User: How does this starting nanobody sit on its target, a DUF1272 domain-containing protein?

Target: MLELRPNCECCDCDLPPDASHARICSFECTFCAACSEQKLGGLCPNCGGELLARPRRPASKLTDNPASTVRVNTPEGC

Starting nanobody: EVQLVESGGGLVQPGGSLRLSCAASGRTSDIFYMGWFRQAPGKGRELVASIFLDYDFTYYPDSVEGRFTISRDNAKRMVYLQMNSLRAEDTAVYYCAAKEPYEYYPGFDYWGQGTQVTVSS

Folding the sequences together gives this model.
């Protein structure tokens, strides 16, 4: 199941499951659109793959399929 | 497996310039992303430049934009930080860092020992 992670790894801003500005790589590392565009050039700093828009889970499916609450940060930032 | 060694630090007057070098050795073929960080006394380590090696995409925070330039020489396995118009607040230990592609590890995998930059009159 696609993991909806709660924050940008670069800037620690919140990315709720309905966020339109979340970007992910194929391993689900998660960044906001601003960091993806401005700091990373659309590339994941972990795997080197592309960052693309994260699909939003329909609200009706969140109760039984909740978003992740585990925050991940790049230790020194991006 | 990868070793990073910084050089080029020193004492410089305000408005001056320095060029830092980062020599990478070992199994460097998988390195795709590199950065320069700095840490002043009593502050956290902050990114001052980054580069994706395959695409030449670079990033600089506002504090150094227009003054610092990251560059590379793939033949010599070198990454450089050209620092111009230096200010007292640029005084810090500067670190080179490098990343291999890991799907589950945020942050940089390799760090140099650091080189001191001191900007004072």

Model: With each chain numbered sequentially, the binder's F32 and Y33 in CDR1 and F52, Y55, F57 and Y59 in CDR2 cover the target's Q38 to G48, a helix end and the following loop. CDR3 reaches target F27, N46 and C47, while the framework meets E76 and C78 in the target's tail. All structures and outcomes here come from prediction, and real binding may differ.

User: What does F57S do? The binder's F57 lies against target K39, L40 and G41.

Model: The variant is predicted to bind far more weakly, and no reliable pose emerges. Serine is small and polar, so it probably leaves bare the surface that the ring covers.

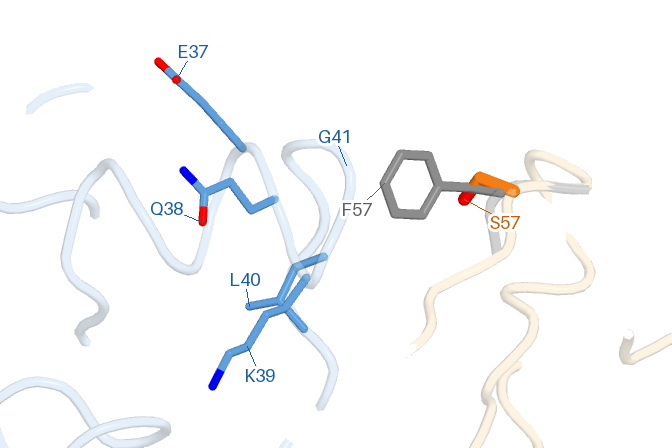
F57S overlaid on the earlier pose near target K39, L40 and G41, with the old side chain gray, the new one orange and target residues blue. Only one of the repeated predictions is pictured each time, with dashes for its possible hydrogen bonds; the text follows the consensus of the predictions, so the two can differ.

User: And F32M? That CDR1 ring rests on the target loop from P45 to G48.

Model: This swap is predicted to be strongly deleterious, leaving the binder's placement uncertain. Methionine is hydrophobic but flexible, which suggests the loop needs a particular shape as well as a greasy partner.

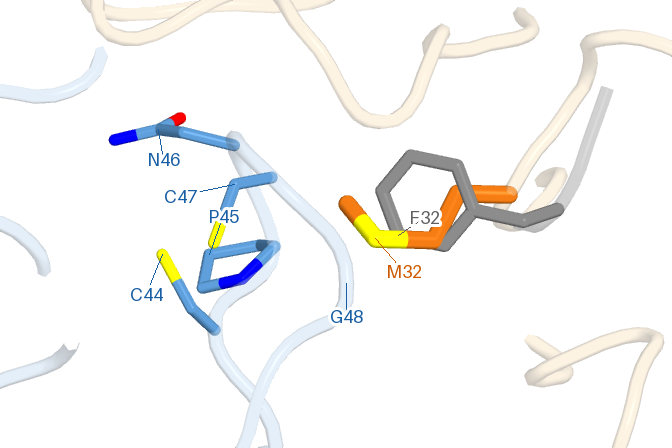
F32M overlaid on the earlier pose beside target P45 to G48.

User: What about S50G/F57H in CDR2? S50 grazes target K39, and F57 covers K39 to G41.

Model: It is a much poorer predicted binder, with no dependable pose. Histidine's smaller, more polar ring may cover the patch badly, though the glycine could also contribute.

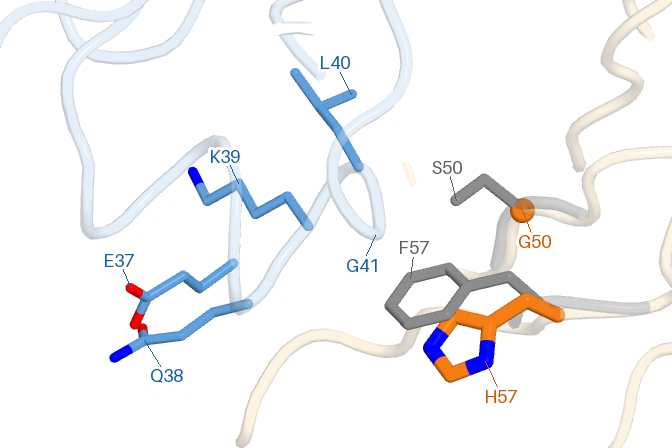
S50G/F57H overlaid on the earlier pose near target E37 to G41.

User: How does Y33R fare? The tyrosine leans on target P45.

Model: It is predicted to be beneficial and becomes the current lead. R33 still meets P45 and adds a hydrogen bond to the backbone of target G77. The binder's P106 gains target T74, while its L47 and W111 lose their tail contacts. Arginine's long stem plausibly preserves the packing while its tip reaches a backbone carbonyl.

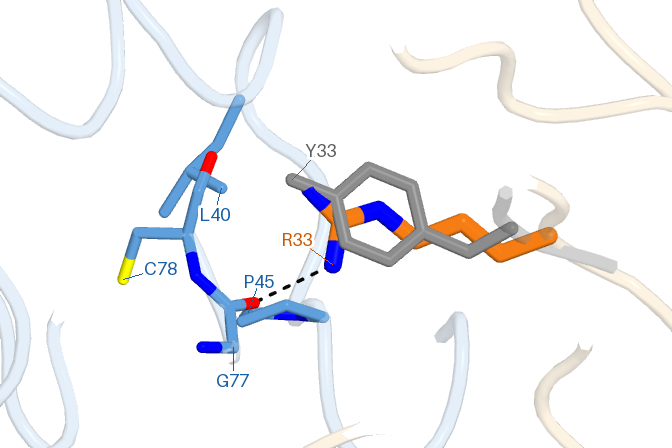
Y33R with target L40, P45, G77 and C78.

User: What follows from Y59W/Y104I/Y105S? In the current lead, Y59 contacts target K39, Y104 contacts F27 and C29, and Y105 brushes N46.

Model: The variant is predicted to bind more tightly, so all three swaps carry forward. W59 keeps K39, I104 sits against F27 and C47, and S105 still brushes N46. The binder's F32 loses target N46, and P101 eases off C47. Isoleucine may fit that nonpolar spot better, or tryptophan may cover more of the lysine, but their shares cannot be separated.

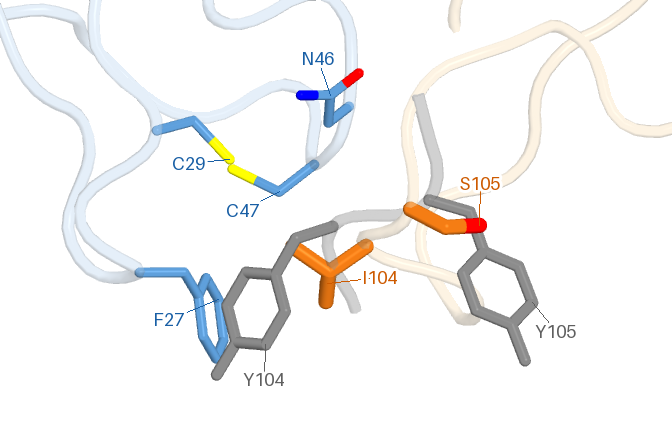
Y104I and Y105S with target F27, C29, N46 and C47.

User: Consider F32L/G107F/F108I. F32 rests on target P45, C47 and G48, while G107 skims N46 and G77, and F108 skims E76 and G77.

Model: The combination is predicted to be highly deleterious, and the pose is unresolved. Losing the F32 ring could suffice, although a bulky residue replacing glycine might also distort CDR3.

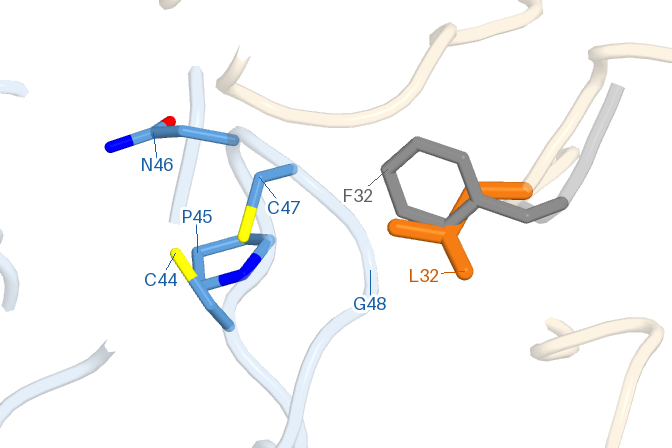
F32L overlaid on the earlier pose beside target P45 to G48.

User: Does S29D matter? This CDR1 serine has no lasting contact with the target.

Model: It is predicted to be neutral and is not kept. Aspartate finds no steady partner either, so its charge probably faces solvent.

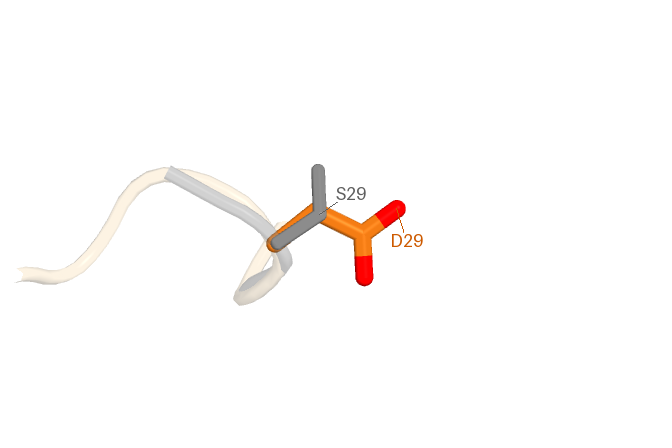
S29D, with no target residue near enough to draw.

User: How about F32Y/F57W/W59N? F32 meets target P45, C47 and G48, F57 spans Q38 to G41, and W59 lies on K39.

Model: Much weaker binding is predicted, without a trustworthy pose. The enlarged aromatics may crowd their sites, and asparagine offers the lysine little cover, but no single swap can be blamed.

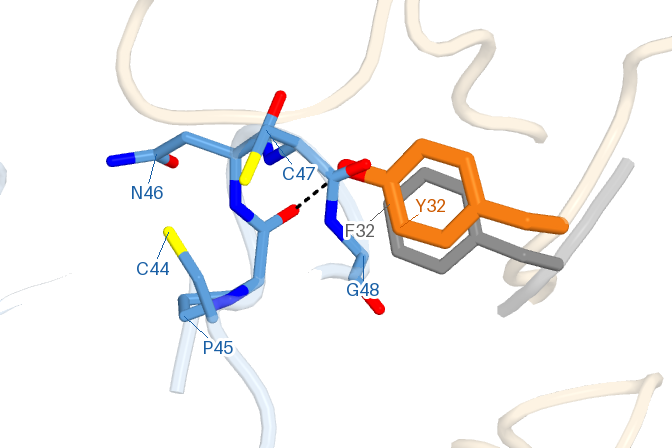
F32Y beside target C44 to G48.

User: And R33L/Y55F/E103Q? R33 touches target P45 and bonds to the backbone of G77 and C78, Y55 rests on L43, and E103 grazes N46.

Model: This is a far poorer predicted binder that settles into no clear position. Leucine cannot make arginine's side-chain hydrogen bonds, a plausible cause, though the other swaps may add to the loss.

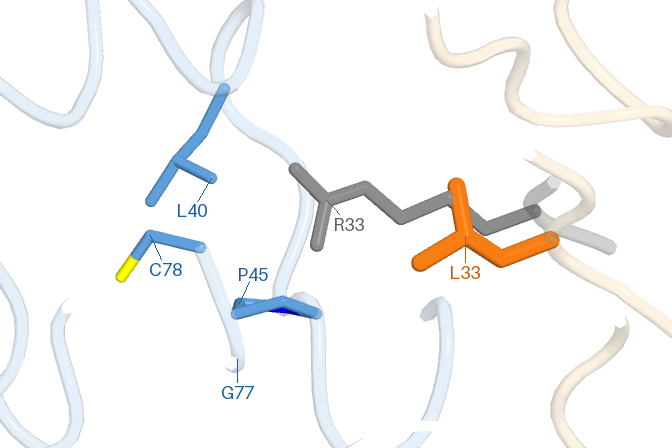
R33L with target L40, P45, G77 and C78.

User: What happens with F32I/F52W? F32 covers target P45, C47 and G48, and F52 nestles against L40, L43, C44 and P45.

Model: The pair is predicted to bind more weakly. I32 only skims C47 and G48, and the binder's R33 loses target P45. W52 bonds to the L40 backbone and contacts L43, C44, P45 and G48, while the binder's Y55 bonds to the backbone of target G41. These gains apparently fail to offset the thinner packing on the loop.

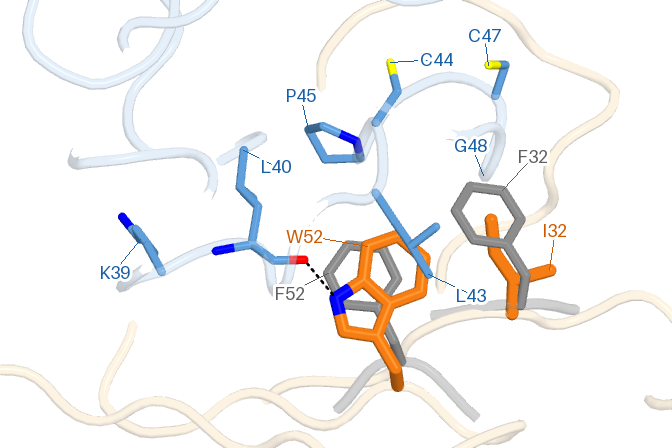
F32I/F52W with target L40, L43, P45, C47 and G48.

User: Take P101S/S105P/P106L in CDR3. P101 lightly touches target C47, S105 brushes N46, and P106 sits on T74.

Model: It is predicted to be strongly deleterious. P105 and L106 keep similar contacts, but S101 has no steady one, and the binder's I104 loses target F27. Prolines constrain the backbone, so relocating them may reshape CDR3.

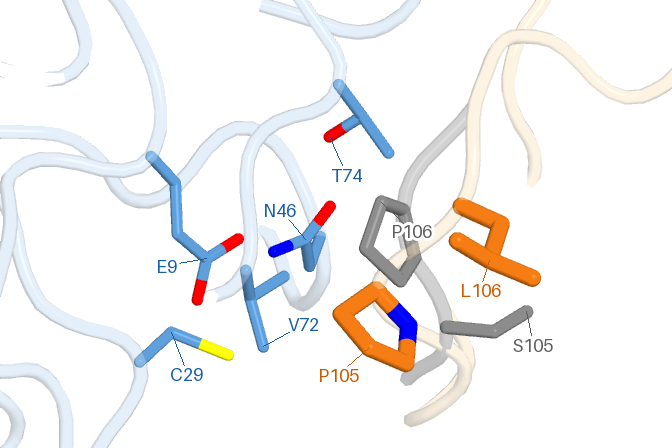
S105P and P106L near target C29, N46, V72 and T74.

User: What of F52L/G107L? F52 fits against target L40 and L43 to P45, and G107 is just within reach of N46 and G77.

Model: Predicted binding is far weaker, and no convincing pose remains. Leucine may underfill the ring's site, crowd the glycine's, or both.

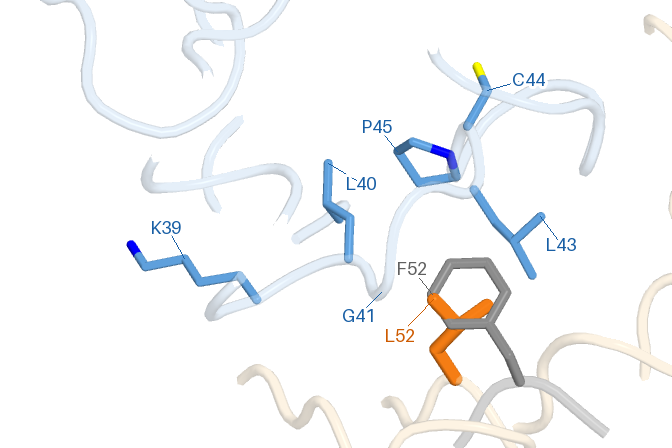
F52L with target L40, L43, C44 and P45.

User: Suppose two tyrosines return, with W59Y/I104Y. W59 lies on target K39, and I104 on F27 and C47.

Model: That gives a poorer predicted binder. Y59 contacts Q38 and K39, but Y104 only grazes target R5 and F27. The binder's F32 and P101 regain target N46 and C47 respectively, and its Y102 makes a backbone bond with N46. Since S105 stays, W59, I104 or both seem to matter in the earlier gain.

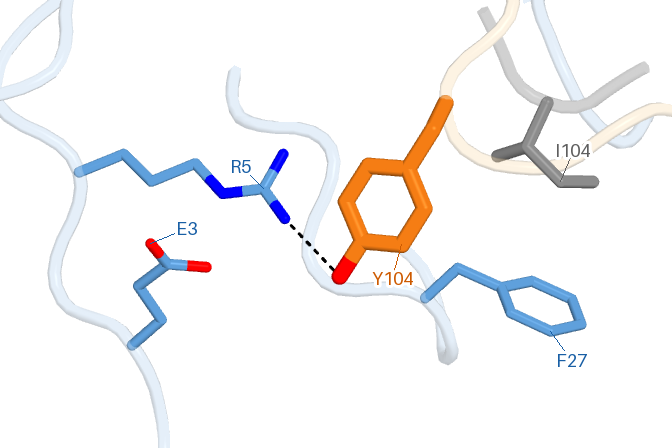
I104Y near target E3, R5 and F27, with the old binder overlaid on the new pose.

User: Is there any effect from D54L? That CDR2 aspartate makes no consistent target contact.

Model: The swap is predicted to be neutral, so the current lead stands. L54 just reaches target L43, probably burying too little surface to matter.

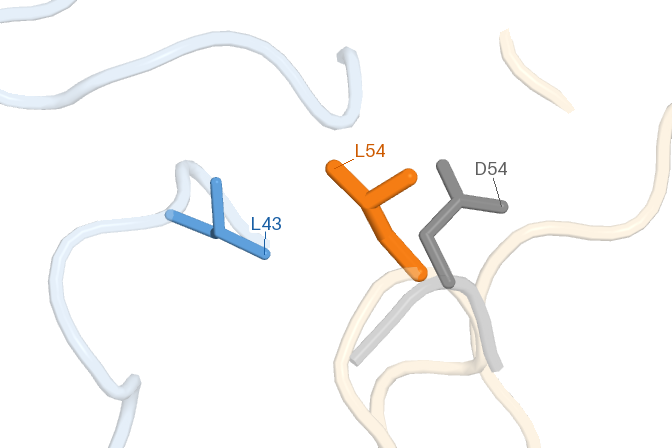
D54L beside target L43.

User: How does F57Y/I104Y/P106E compare? F57 spans target Q38 to G41, I104 meets F27 and C47, and P106 meets T74.

Model: It is predicted to bind about equally well and is not adopted. Y57 covers K39 to G41 and bonds to the Q38 backbone, Y104 skims C29 and N46, and E106's backbone bonds to N46. The binder's K99 trades packing on target N46 for bonds to the P45 and G77 backbone, F32 gains N46, and R33 loses P45. New hydrogen bonds may balance lost packing.

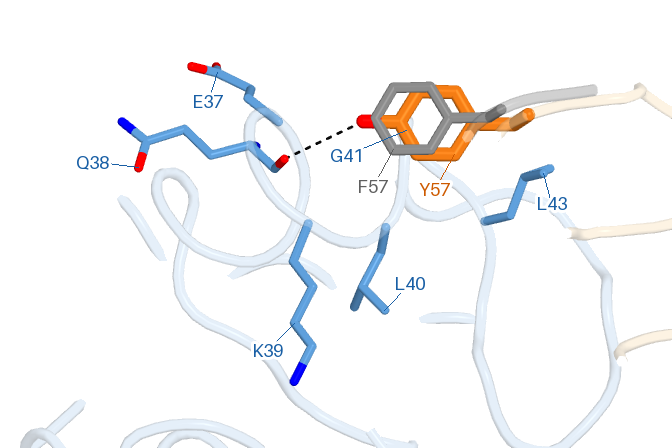
F57Y with target Q38, K39, L40 and G41.

User: And the charged pair F32R/G107E? F32 lies over target P45, C47 and G48, and G107 brushes N46 and G77.

Model: The prediction is severely deleterious, with no credible pose. Arginine likely suits this uncharged loop poorly, and glutamate may be repelled by target E76.

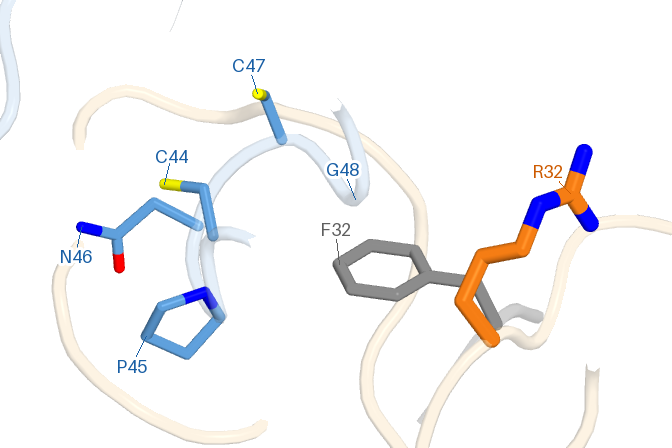
F32R beside target P45 to G48.

User: What about F52I/E103D/I104Y? F52 contacts target L40 and L43 to P45, E103 grazes N46, and I104 contacts F27 and C47.

Model: This variant is predicted to bind much more weakly. I52 retains only L43, D103 has no steady partner, and Y104 rests on F27, N46 and C47. Because Y104 also appears in a neutral variant, the shrunken contact at binder position 52 is the likelier cause.

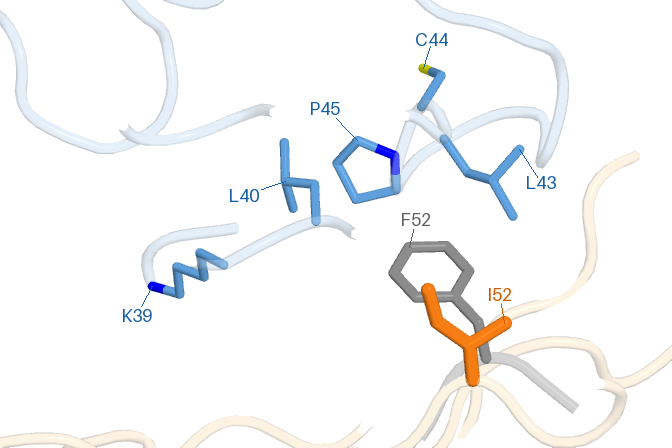
F52I with target L40, L43, C44 and P45.

User: How does Y55N/F108M do? Y55 rests on target L43, and F108 skims E76 and G77.

Model: It is a better predicted binder and becomes the current lead. N55 only brushes G41 and L43, M108 has no lasting contact, and the binder's F32 regains target N46. Removing bulk may let the loops settle, but the contacts do not clearly explain the gain.

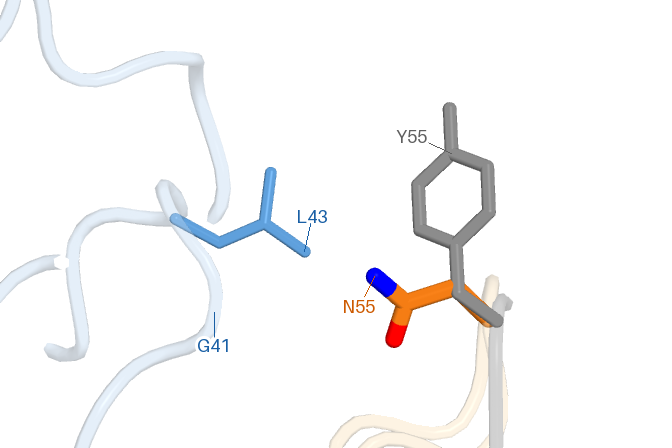
Y55N beside target G41 and L43.

User: And F57T, replacing the ring that covers target Q38 to G41?

Model: It is predicted to be deleterious and is left out. T57 merely grazes L40 and G41, while the binder's L47 gains target G77 and its P106 loses T74. Like serine, threonine seems too small for this patch.

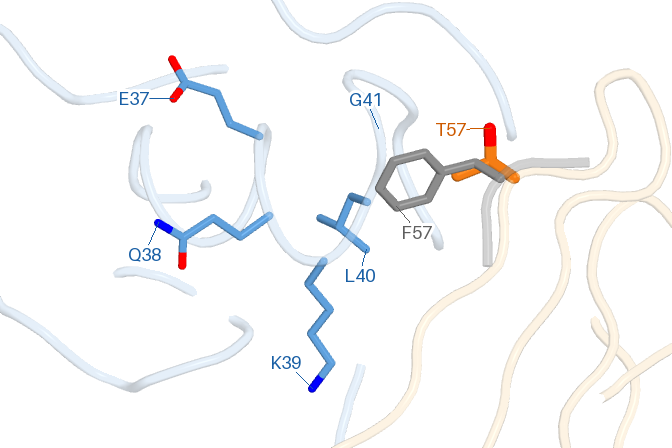
F57T with target E37 to G41.

User: Which design is best overall?

Model: The one carrying Y33R/Y55N/Y59W/Y104I/Y105S/F108M, a far better predicted binder than the start, with a confidently modelled interface.

Final nanobody: EVQLVESGGGLVQPGGSLRLSCAASGRTSDIFRMGWFRQAPGKGRELVASIFLDNDFTWYPDSVEGRFTISRDNAKRMVYLQMNSLRAEDTAVYYCAAKEPYEISPGMDYWGQGTQVTVSS

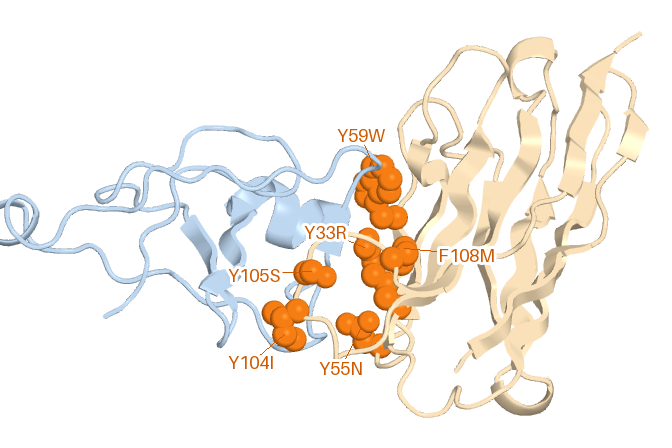
The whole final complex, with the target pale blue, the binder pale orange and side chains that differ from the start as orange spheres.

User: What does this target want from a binder?

Model: The predictions favor aromatic cover over target Q38 to G48: binder F32 on P45 to G48, F52 on L40 and L43 to P45, and F57 on Q38 to G41. Single swaps support this at binder positions 32 and 57, where 57 may also accept tyrosine. The evidence for 52 comes only from combinations.

They also favor arginine at binder position 33, reaching the backbone of the target's tail, and, taken together, W59 on target K39 and I104 on F27 and C47. The binder's K99 meets target N46, P106 meets T74, and framework F37, R45 and W111 surround E76, with R45 forming a salt bridge. Binder positions 29 and 54 appear tolerant, and 55 and 108 need no ring.

The predictions argue against small polar residues at binder position 57 and against replacing F32 or F52. Relocating the CDR3 prolines also looks risky, as does enlarging G107, though that is only seen alongside the loss of a key ring.